# Reshaping an antibody Fv against a human C2 domain

The target was the C2 domain of human Tandem C2 domains nuclear protein: DFGRLNVKLFYNSSVEQIWITVLQCRDLSWPSSYGDTPTVSIKGILTLPKPVHFKSSAKEGSNAIEFMETFVFAIKLQNLQTVRLVFKIQTQTPRKKTIGECSMSLRTLSTQEMDYSLDI

The starting binder was an antibody Fv: VH: QVQLVQSGAEVKKPGASVKVSCKAFGYDLEQNYSHWVRQAPGQGLEWVGWIFLENGNTNYAQKFQGRVTMTRDTSISTAYMELSRLRSDDTAVYYCARNPQGKPDLKIWGQGTMVTVSS VL: DIQMTQSPSSVSASVGDRVTIACRASESYGLQRNWYQQRPGKAPQLLIYAISNLQSGVPSRFSGSGSGTDFTLTINSLQPEDFATYYCQQWYGLLATFGGGTKLEIK

Predicted starting complex, target first:
């Protein structure tokens, strides 16, 4: 109920890559305890046996934040059955703090480009 | 700090092949793409393709299919691009570029290799 | 086919001017969109990634924006070192496509 994270994903099996675009956060509700406008980034985690981490640029917080950043990873299709994509919404100022989280399974990831809206 | 150092300039005749190397120094980037971009004199940038260094998978621009081969030797942190059946309009500076794993930006660029094709 | 139209192809401007360079993709189905600066005799350098994010070390007088098929690079208060050629670029699937370039010359 904190808001929504929109992402775009596709998997191309011919070159064995997953392309992940962090689009935007929408409908965010900021508790007054965060003070004025914190800076916010999206941390992503692919839960491979050796986990892969990635992190968006930091943006000023608001009820809607545009990231529009793309990340590309090589991952074999057979490993998708065991992989989750976890996103953490983190402040960076005044201190680093995770303020929301969402995730999705990659088991049924489409080979067509698909948009996803994940509840935080 | 990563630096990319490319092999030296080449002069070739039409019909020949050229192989350009691109060696990374300063950091070992295990899961990385080596991109190749060329620029003919006075012209813009033209993407040739990429190779993923860990597994050797490649993707080439359609214009170069059948004439370009990208390879790598991970033991010496080096990517290669070979272009065959050269013609005069292949005269260009060939750049390699790499990005950090997970970033499709062309962040780190080699110094470029001039390939001149003339009879 | 995905086409990138970059305009203008050249622009003449003075130190202190504001300049805007535009790119239009033929399809809105692109992924990441970037800008590169190339000084004469040098390799290109990443300037802006993902439409609006400045690469580390890039002065704040540079900014990027865009949506849909259109994206722009703006340089506020041009400095002598900004006279260079600028290229837009996008990813469409596994393919990188560059715009034709904009040569920014001192007036």
């Amino acid at each position: 109920d904190f808001g929504r994270l929109n992402v775009k994903l596709f998997y191309n099996s011919s070159v064995e890559q997953i392309w992940i675009t962090v689009l935007q956060c929408r409908d965010l509700s900021w508790p007054s305890s965060y003070g004025d406008t914190p800076t916010v980034s999206i941390k992503g985690i692919l839960t491979l046996p050796k986990p892969v981490h990635f992190k968006s640029s930091a943006k000023e917080g608001s009820n809607a934040i545009e990231f529009m950043e793309t990340f590309v990873f090589a991952i074999k299709l057979q490993n998708l059955q065991t992989v989750r994509l976890v996103f953490k919404i983190q402040t960076q100022t005044p201190r680093k703090k995770t303020i929301g989280e969402c995730s999705m399974s990659l088991r049924t990831l489409s080979t067509q480009e698909m948009d996803y809206s994940l509840d935080i | 700090q990563v630096q990319l150092v490319q092999s030296g300039a080449e002069v070739k005749k039409p019909g020949a092949s050229v192989k350009v190397s691109c060696k990374a120094f300063g950091y070992d980037l295990e899961q990385n793409y080596s991109h190749w971009v060329r620029q003919a004199p006075g012209q813009g940038l033209e993407w040739v393709g990429w190779i993923f260094l860990e597994n050797g998978n490649t993707n080439y621009a359609q214009k170069f299919q059948g004439r370009v081969t990208m390879t790598r030797d991970t033991s010496i942190s080096t990517a290669y691009m070979e272009l065959s059946r050269l013609r005069s309009d292949d005269t260009a500076v060939y750049y390699c570029a790499r990005n950090p794993q997970g970033k499709p930006d062309l962040k780190i660029w080699g110094q470029g290799t001039m390939v001149t094709v003339s009879s | 086919d995905i086409q990138m139209t970059q305009s203008p192809s050249s622009v003449s401007a003075s130190v202190g001017d504001r300049v805007t360079i535009a790119c239009r993709a033929s399809e809105s189905y692109g992924l990441q969109r970037n800008w590169y600066q190339q000084r004469p005799g040098k390799a290109p350098q990443l300037l802006i990634y993902a439409i609006s994010n400045l690469q580390s070390g890039v002065p704040s007088r540079f900014s990027g924006s865009g949506s849909g098929t259109d994206f722009t690079l703006t340089i506020n208060s041009l400095q002598p070192e900004d006279f260079a050629t600028y290229y837009c670029q996008q990813w469409y699937g596994l393919l990188a496509t560059f715009g034709g370039g904009t040569k920014l010359e001192i007036k």

Binder residues carry the prefix HC (heavy chain) or LC (light chain), and residues without one belong to the target. Numbering runs sequentially along each chain and follows no antibody scheme. All structures and outcomes were computed, and none was tested by experiment.

The site lay mostly on β-strands, with N12, Q17 and W19 in one stretch and M68 through A74 in another. Loops added V15, S57, K59 and E113. In the starting model, HC G102 in CDR-H3 made a backbone-to-backbone hydrogen bond with V72, and HC K103 formed a salt bridge with E69. LC L31, LC W91 and LC L94 gathered around W19, while HC Y33 hydrogen-bonded to Q17 and CDR-L2 reached S57 and K59. A script chose the substitutions, building each mutant on the best design so far, the incumbent.

## 1. LC Y29A

The predicted effect of LC Y29A was strongly positive, and this mutant became the incumbent. The CDR-L1 tyrosine had lain against E113 and hydrogen-bonded to it, whereas the alanine only grazed K8. Those contacts did not explain the gain. Possibly the large ring cost more to accommodate than its hydrogen bond repaid.

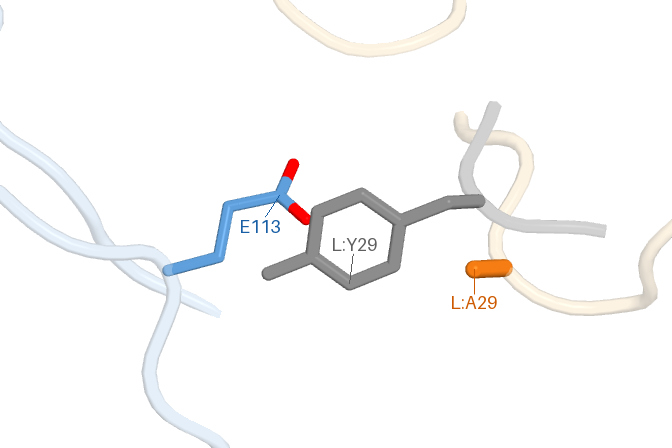
LC Y29A is shown with target E113, with the old side chain gray, the new one orange and the target residue blue. The close-ups each come from a single predicted structure, whose polar contacts are dashed; the description keeps to bonds found in a majority of the models.

## 2. HC Q101W + HC K103W + LC N53Y

HC Q101W + HC K103W + LC N53Y had a large negative predicted effect and was discarded. In the incumbent, HC K103 had paired with E69 and rested on F71, LC N53 had hydrogen-bonded to S57 and K59, and HC Q101 had lacked a steady partner. The mutant could not be placed reliably on the target. Exchanging flexible polar side chains for bulky aromatics may have spoiled the fit of CDR-H3 or CDR-L2.

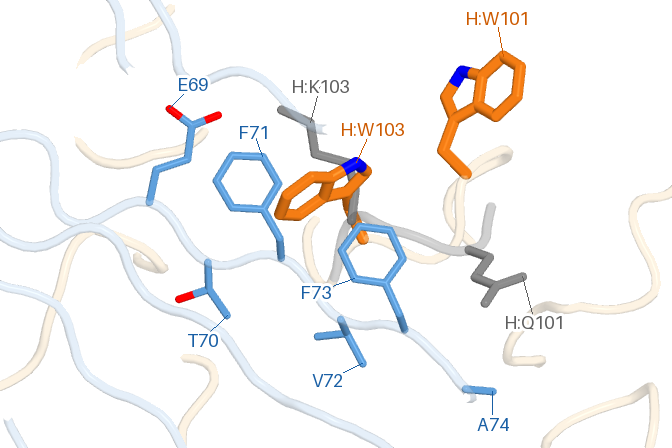
HC K103W and HC Q101W are overlaid on the earlier pose beside target E69 through A74.

## 3. LC A50F + LC N53E + LC L94V

For LC A50F + LC N53E + LC L94V, the prediction was sharply negative, and the incumbent stayed. LC A50 had sat against E69, LC N53 had bonded to S57 and K59, and LC L94 in CDR-L3 had covered N12, V15 and W19. No dependable pose emerged. A new carboxylate near E69 or a shorter side chain over W19 could have hurt, but their effects could not be separated.

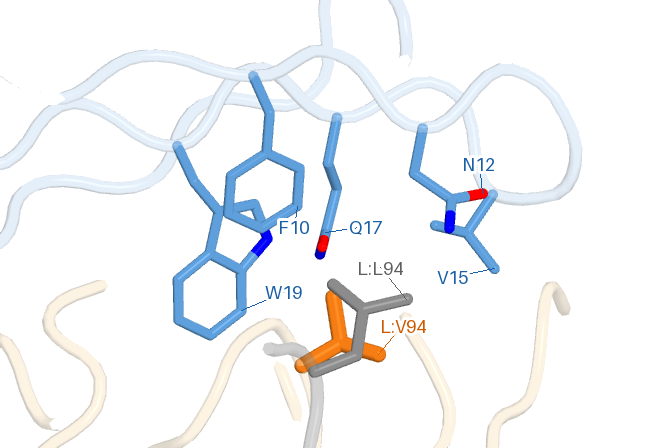
LC L94V is laid onto the earlier pose with target F10, N12, V15, Q17 and W19.

## 4. HC N57I + LC A50F + LC N53Q

HC N57I + LC A50F + LC N53Q gave a positive predicted effect, and all three substitutions were carried forward. In CDR-H2, HC N57 had only brushed V15, but the isoleucine packed against V15 and E16. LC F50 kept the alanine's contact with E69 and extended to F71. LC Q53 leaned on S57 in place of the asparagine's hydrogen bonds.

The pose shifted as well. HC N59 met V15, LC Q32 packed against T70, and HC Q101 hydrogen-bonded to the A74 backbone, while the salt bridge to E69 and some packing on Q17 were among the losses. Better nonpolar coverage of V15 and F71 plausibly helped, although the gain belonged to the combination.

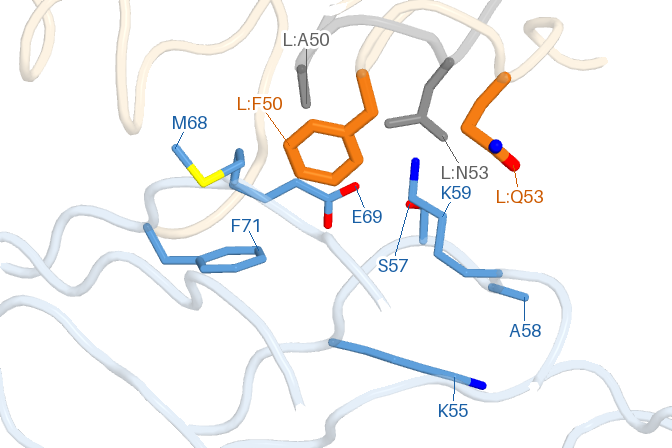
LC A50F and LC N53Q appear with target residues including S57, K59, E69 and F71.

## 5. LC G30Y + LC F50A + LC L94P

The predicted effect of LC G30Y + LC F50A + LC L94P was strongly negative, so none was kept. LC Y30 just reached M68, where the glycine had made no steady contact. LC A50 held E69 but lost F71. LC L94 had by now been resting on V72, and the proline merely skimmed N12, V15, Q17 and W19. As the pose moved, HC Q101 gained packing on A74, but LC Q32 lost its packing on T70 and LC Y92 left W19, suggesting a looser fit of the light chain.

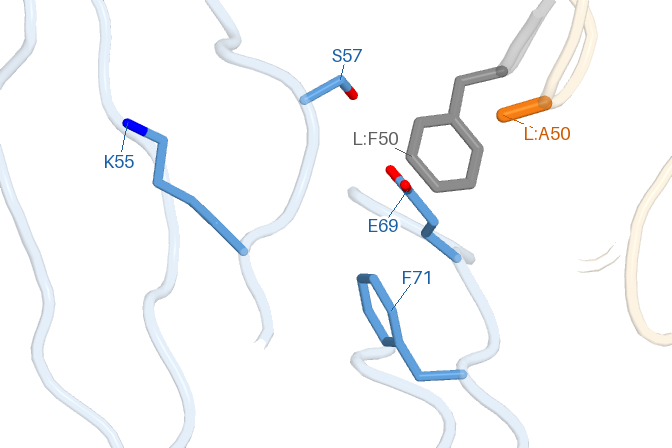
LC F50A is shown with target K55, S57, E69 and F71.

## 6. LC F50A

On its own, LC F50A had a large negative predicted effect, and the incumbent retained its phenylalanine. The alanine again touched E69 without reaching F71. The Fv shifted: HC N59 left V15, LC Y92 left W19, LC L94 moved from V72 to W19, and HC Y33 regained packing on Q17. This single substitution showed that the ring mattered in this background, perhaps because its contact with F71 steadied the pose.

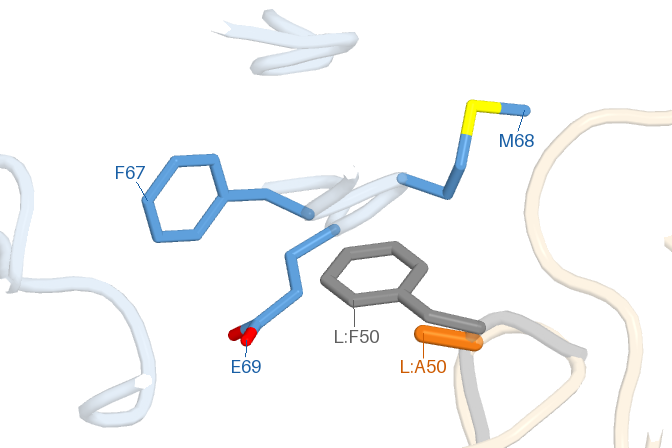
LC F50A is drawn near target F67, M68 and E69, with the old binder laid onto the new pose.

## 7. HC Y33R + HC I57L + LC G93I

HC Y33R + HC I57L + LC G93I came out strongly negative in the prediction and was dropped. HC Y33 in CDR-H1 had hydrogen-bonded to Q17, HC I57 had covered V15 and E16, and LC G93 had lightly touched W19 and V72. With no trustworthy pose, the new contacts were unknown. Losing the tyrosine, or crowding a branched side chain into the glycine's place, could each have contributed.

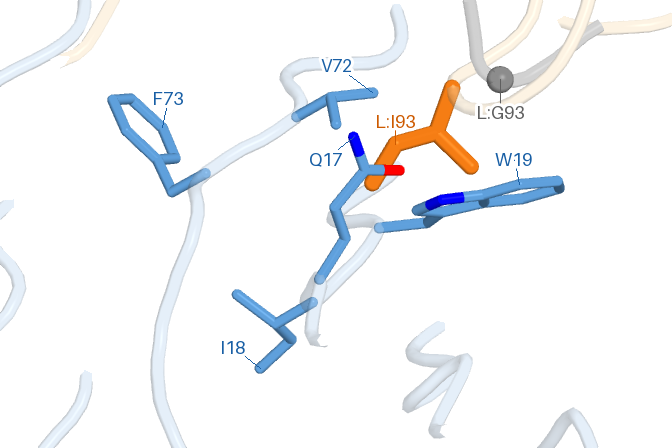
LC G93I is superimposed on the earlier pose among target Q17, I18, W19, V72 and F73.

## 8. HC I57K + LC Q53N + LC G93S

A large negative predicted effect followed HC I57K + LC Q53N + LC G93S, leaving the incumbent in place. The Fv adopted a different pose. HC K57 still lay against V15 and E16, LC N53 traded packing on S57 for hydrogen bonds to K59 and the M68 backbone, and LC S93 lost the glycine's faint contacts. The added hydrogen bonds were evidently not enough, and the local contacts offered no clear cause for the decline.

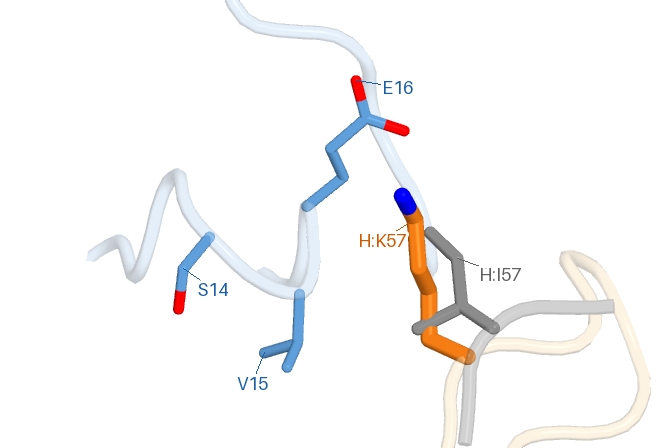
HC I57K is shown beside target S14, V15 and E16.

## 9. LC G30L + LC I51A + LC L94P

The predicted effect of LC G30L + LC I51A + LC L94P was about neutral, and the incumbent stood. Neither LC position 30 nor LC position 51 had a steady target contact before or after. LC P94 settled against V15 where the leucine had met V72, and LC Y92 lost its packing on W19. Proline was therefore tolerable in this combination, perhaps because one nonpolar contact replaced another.

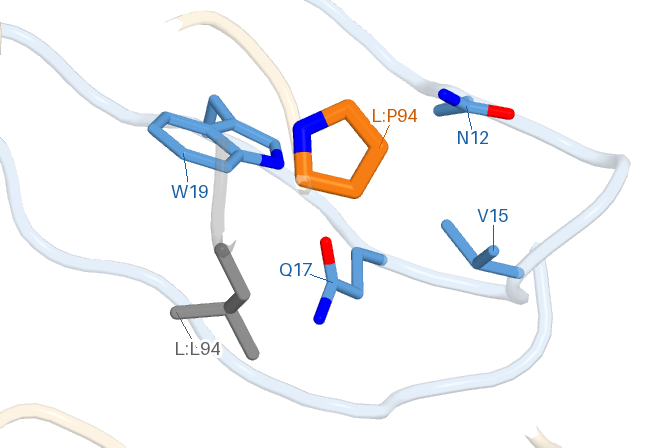
LC L94P appears with target N12, V15, Q17 and W19, with the old binder laid onto the new pose.

## 10. HC N59W + HC Q101I + LC Q32L

With HC N59W + HC Q101I + LC Q32L, the predicted effect was heavily negative, and the mutant was set aside. HC N59 had touched V15. HC Q101 had packed against F73 and bonded to the A74 backbone, while LC Q32 had packed against T70 and bonded to its backbone. No reliable complex was obtained. Isoleucine and leucine side chains could not supply those hydrogen bonds and may have covered backbone groups left without partners, though the tryptophan's bulk was another candidate.

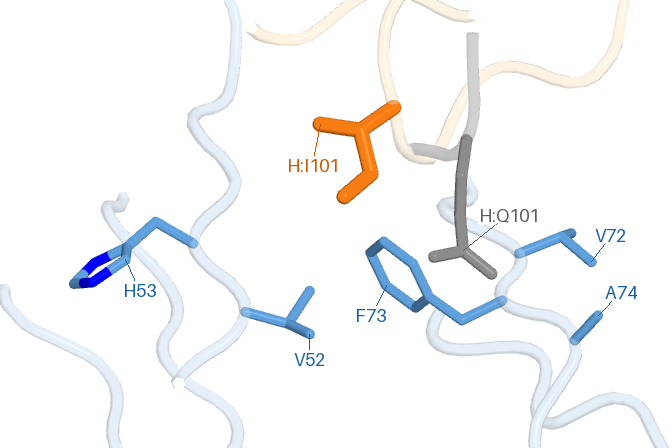
HC Q101I is shown with target V52, H53, V72, F73 and A74.

## 11. HC K103R + LC Q32A + LC F50A

HC K103R + LC Q32A + LC F50A had a positive predicted effect and became the incumbent. HC K103 had no longer held a steady contact, whereas the arginine lay against F71. LC A32 gave up T70 and only grazed W19, and LC A50 gave up E69 and F71 for a glancing contact with M68. In the shifted pose, HC Q31 reached V52 and HC Y33 packed against Q17 and V72. Packing was lost between HC W50 and Q17, HC N59 and V15, and HC Q101 and F73.

LC F50A, so costly alone, was thus acceptable in this company. Arginine's flat, charged guanidinium group suits aromatic rings, so HC R103 may have taken over at F71, although no mutant isolated its contribution.

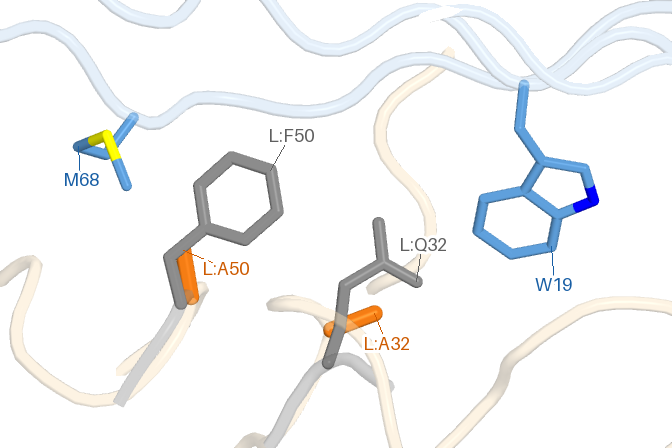
LC F50A and LC Q32A are drawn with target W19 and M68, with the old binder laid onto the new pose.

## 12. HC Q31S + HC Y33N + HC R103N

The prediction for HC Q31S + HC Y33N + HC R103N was strongly negative, and the incumbent held. HC Q31 had met V52, and HC R103 had met F71. HC Y33 had spanned Q17, V72 and F73, with hydrogen bonds to Q17 and the F73 backbone. The mutant found no convincing pose. All three replacements were shorter and probably could not reach the same surfaces.

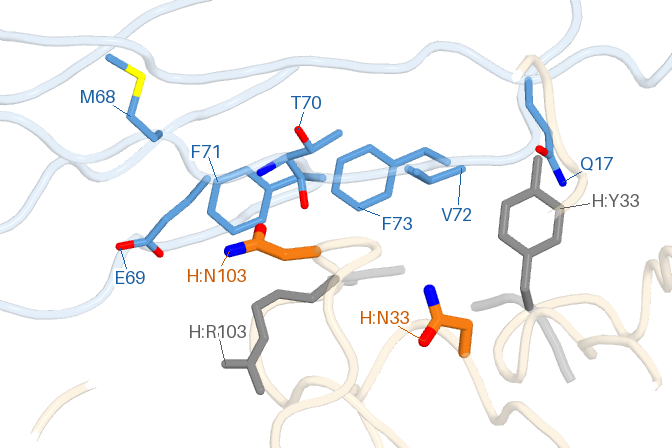
HC R103N and HC Y33N appear with target Q17 and M68 through F73.

## 13. LC Y49N + LC W91I + LC G93D

LC Y49N + LC W91I + LC G93D produced a large negative predicted effect and was not kept. At framework position LC 49, faint contacts with S57 and E69 disappeared. LC I91 retained W19 but lost the tryptophan's reach to V72. LC G93 had hydrogen-bonded to Q17 through its backbone, whereas the aspartate only brushed F10.

Elsewhere, HC R103 gained a salt bridge with E69 and a hydrogen bond to the K55 backbone, and LC L94 met W19, but heavy-chain packing on V52, F73 and W19 was reduced. The new polar contacts apparently could not compensate for a poorer fit on the hydrophobic surface.

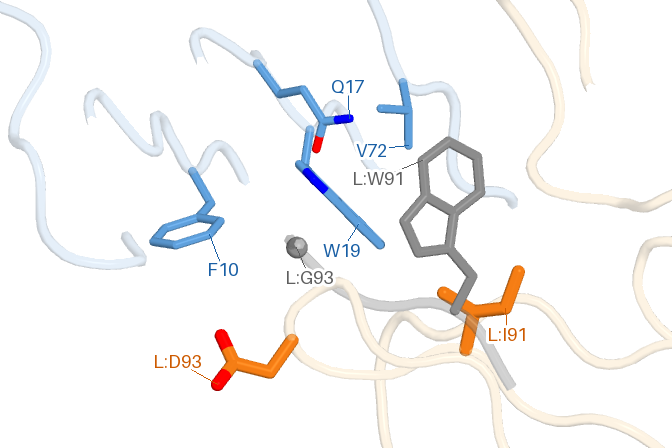
LC W91I and LC G93D are shown with target F10, Q17, W19 and V72.

## 14. HC F52M + HC R103T + LC Y49K

The predicted effect of HC F52M + HC R103T + LC Y49K was sharply negative, so the incumbent remained. HC F52 had covered F73 and A74, HC R103 had rested on F71, and LC Y49 had skimmed S57 and E69. The mutant's placement was too uncertain to assign contacts. Removing two flat groups from aromatic partners was a plausible cause, but the framework lysine could not be excluded.

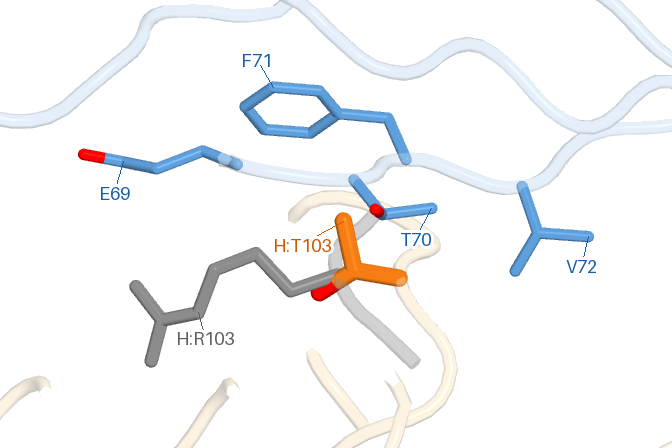
HC R103T is overlaid on the earlier pose beside target E69, T70, F71 and V72.

## The final design and what the target favored

The best design was mutant 11: VH: QVQLVQSGAEVKKPGASVKVSCKAFGYDLEQNYSHWVRQAPGQGLEWVGWIFLENGITNYAQKFQGRVTMTRDTSISTAYMELSRLRSDDTAVYYCARNPQGRPDLKIWGQGTMVTVSS VL: DIQMTQSPSSVSASVGDRVTIACRASESAGLARNWYQQRPGKAPQLLIYAISQLQSGVPSRFSGSGSGTDFTLTINSLQPEDFATYYCQQWYGLLATFGGGTKLEIK

It carried HC N57I + HC K103R + LC Y29A + LC Q32A + LC N53Q, with LC position 50 back at its original alanine. The net predicted effect relative to the start was strongly positive, and the interface was modelled with confidence.

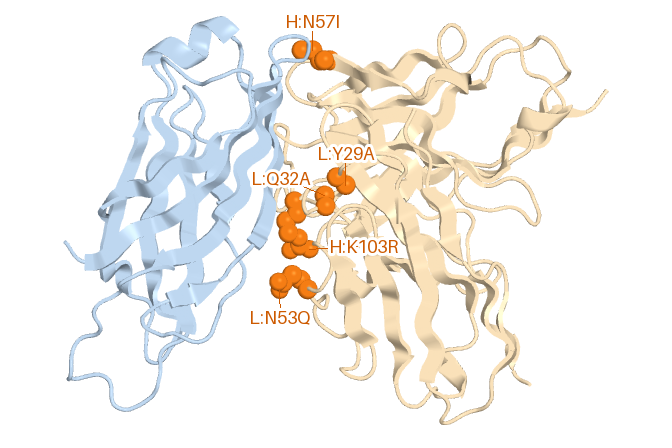
The whole final complex is shown with the target pale blue, the binder pale orange and the side chains that differ from the start as orange spheres.

The predictions favored a backbone hydrogen bond from HC G102 to V72, surrounded by aromatic and nonpolar packing. HC Y33 and HC F52 covered V72 through A74, with the tyrosine also bonding to Q17. LC W91, LC Y92 and HC P104 enclosed W19, and HC W50, HC I57 and LC L94 supplied hydrophobic surface for V15. F71 appeared to want a broad, flat partner, either LC F50 or HC R103 depending on the background. Small residues suited LC positions 29, 32 and 93, and a neutral amide at LC 53 bonded to K59.

The predictions disfavored combinations that stripped the central aromatics, put tryptophans into CDR-H3, shortened HC R103 or replaced LC G93, though individual blame remained uncertain. Extra hydrogen bonds or a salt bridge did not rescue mutants that disturbed the pose or its packing.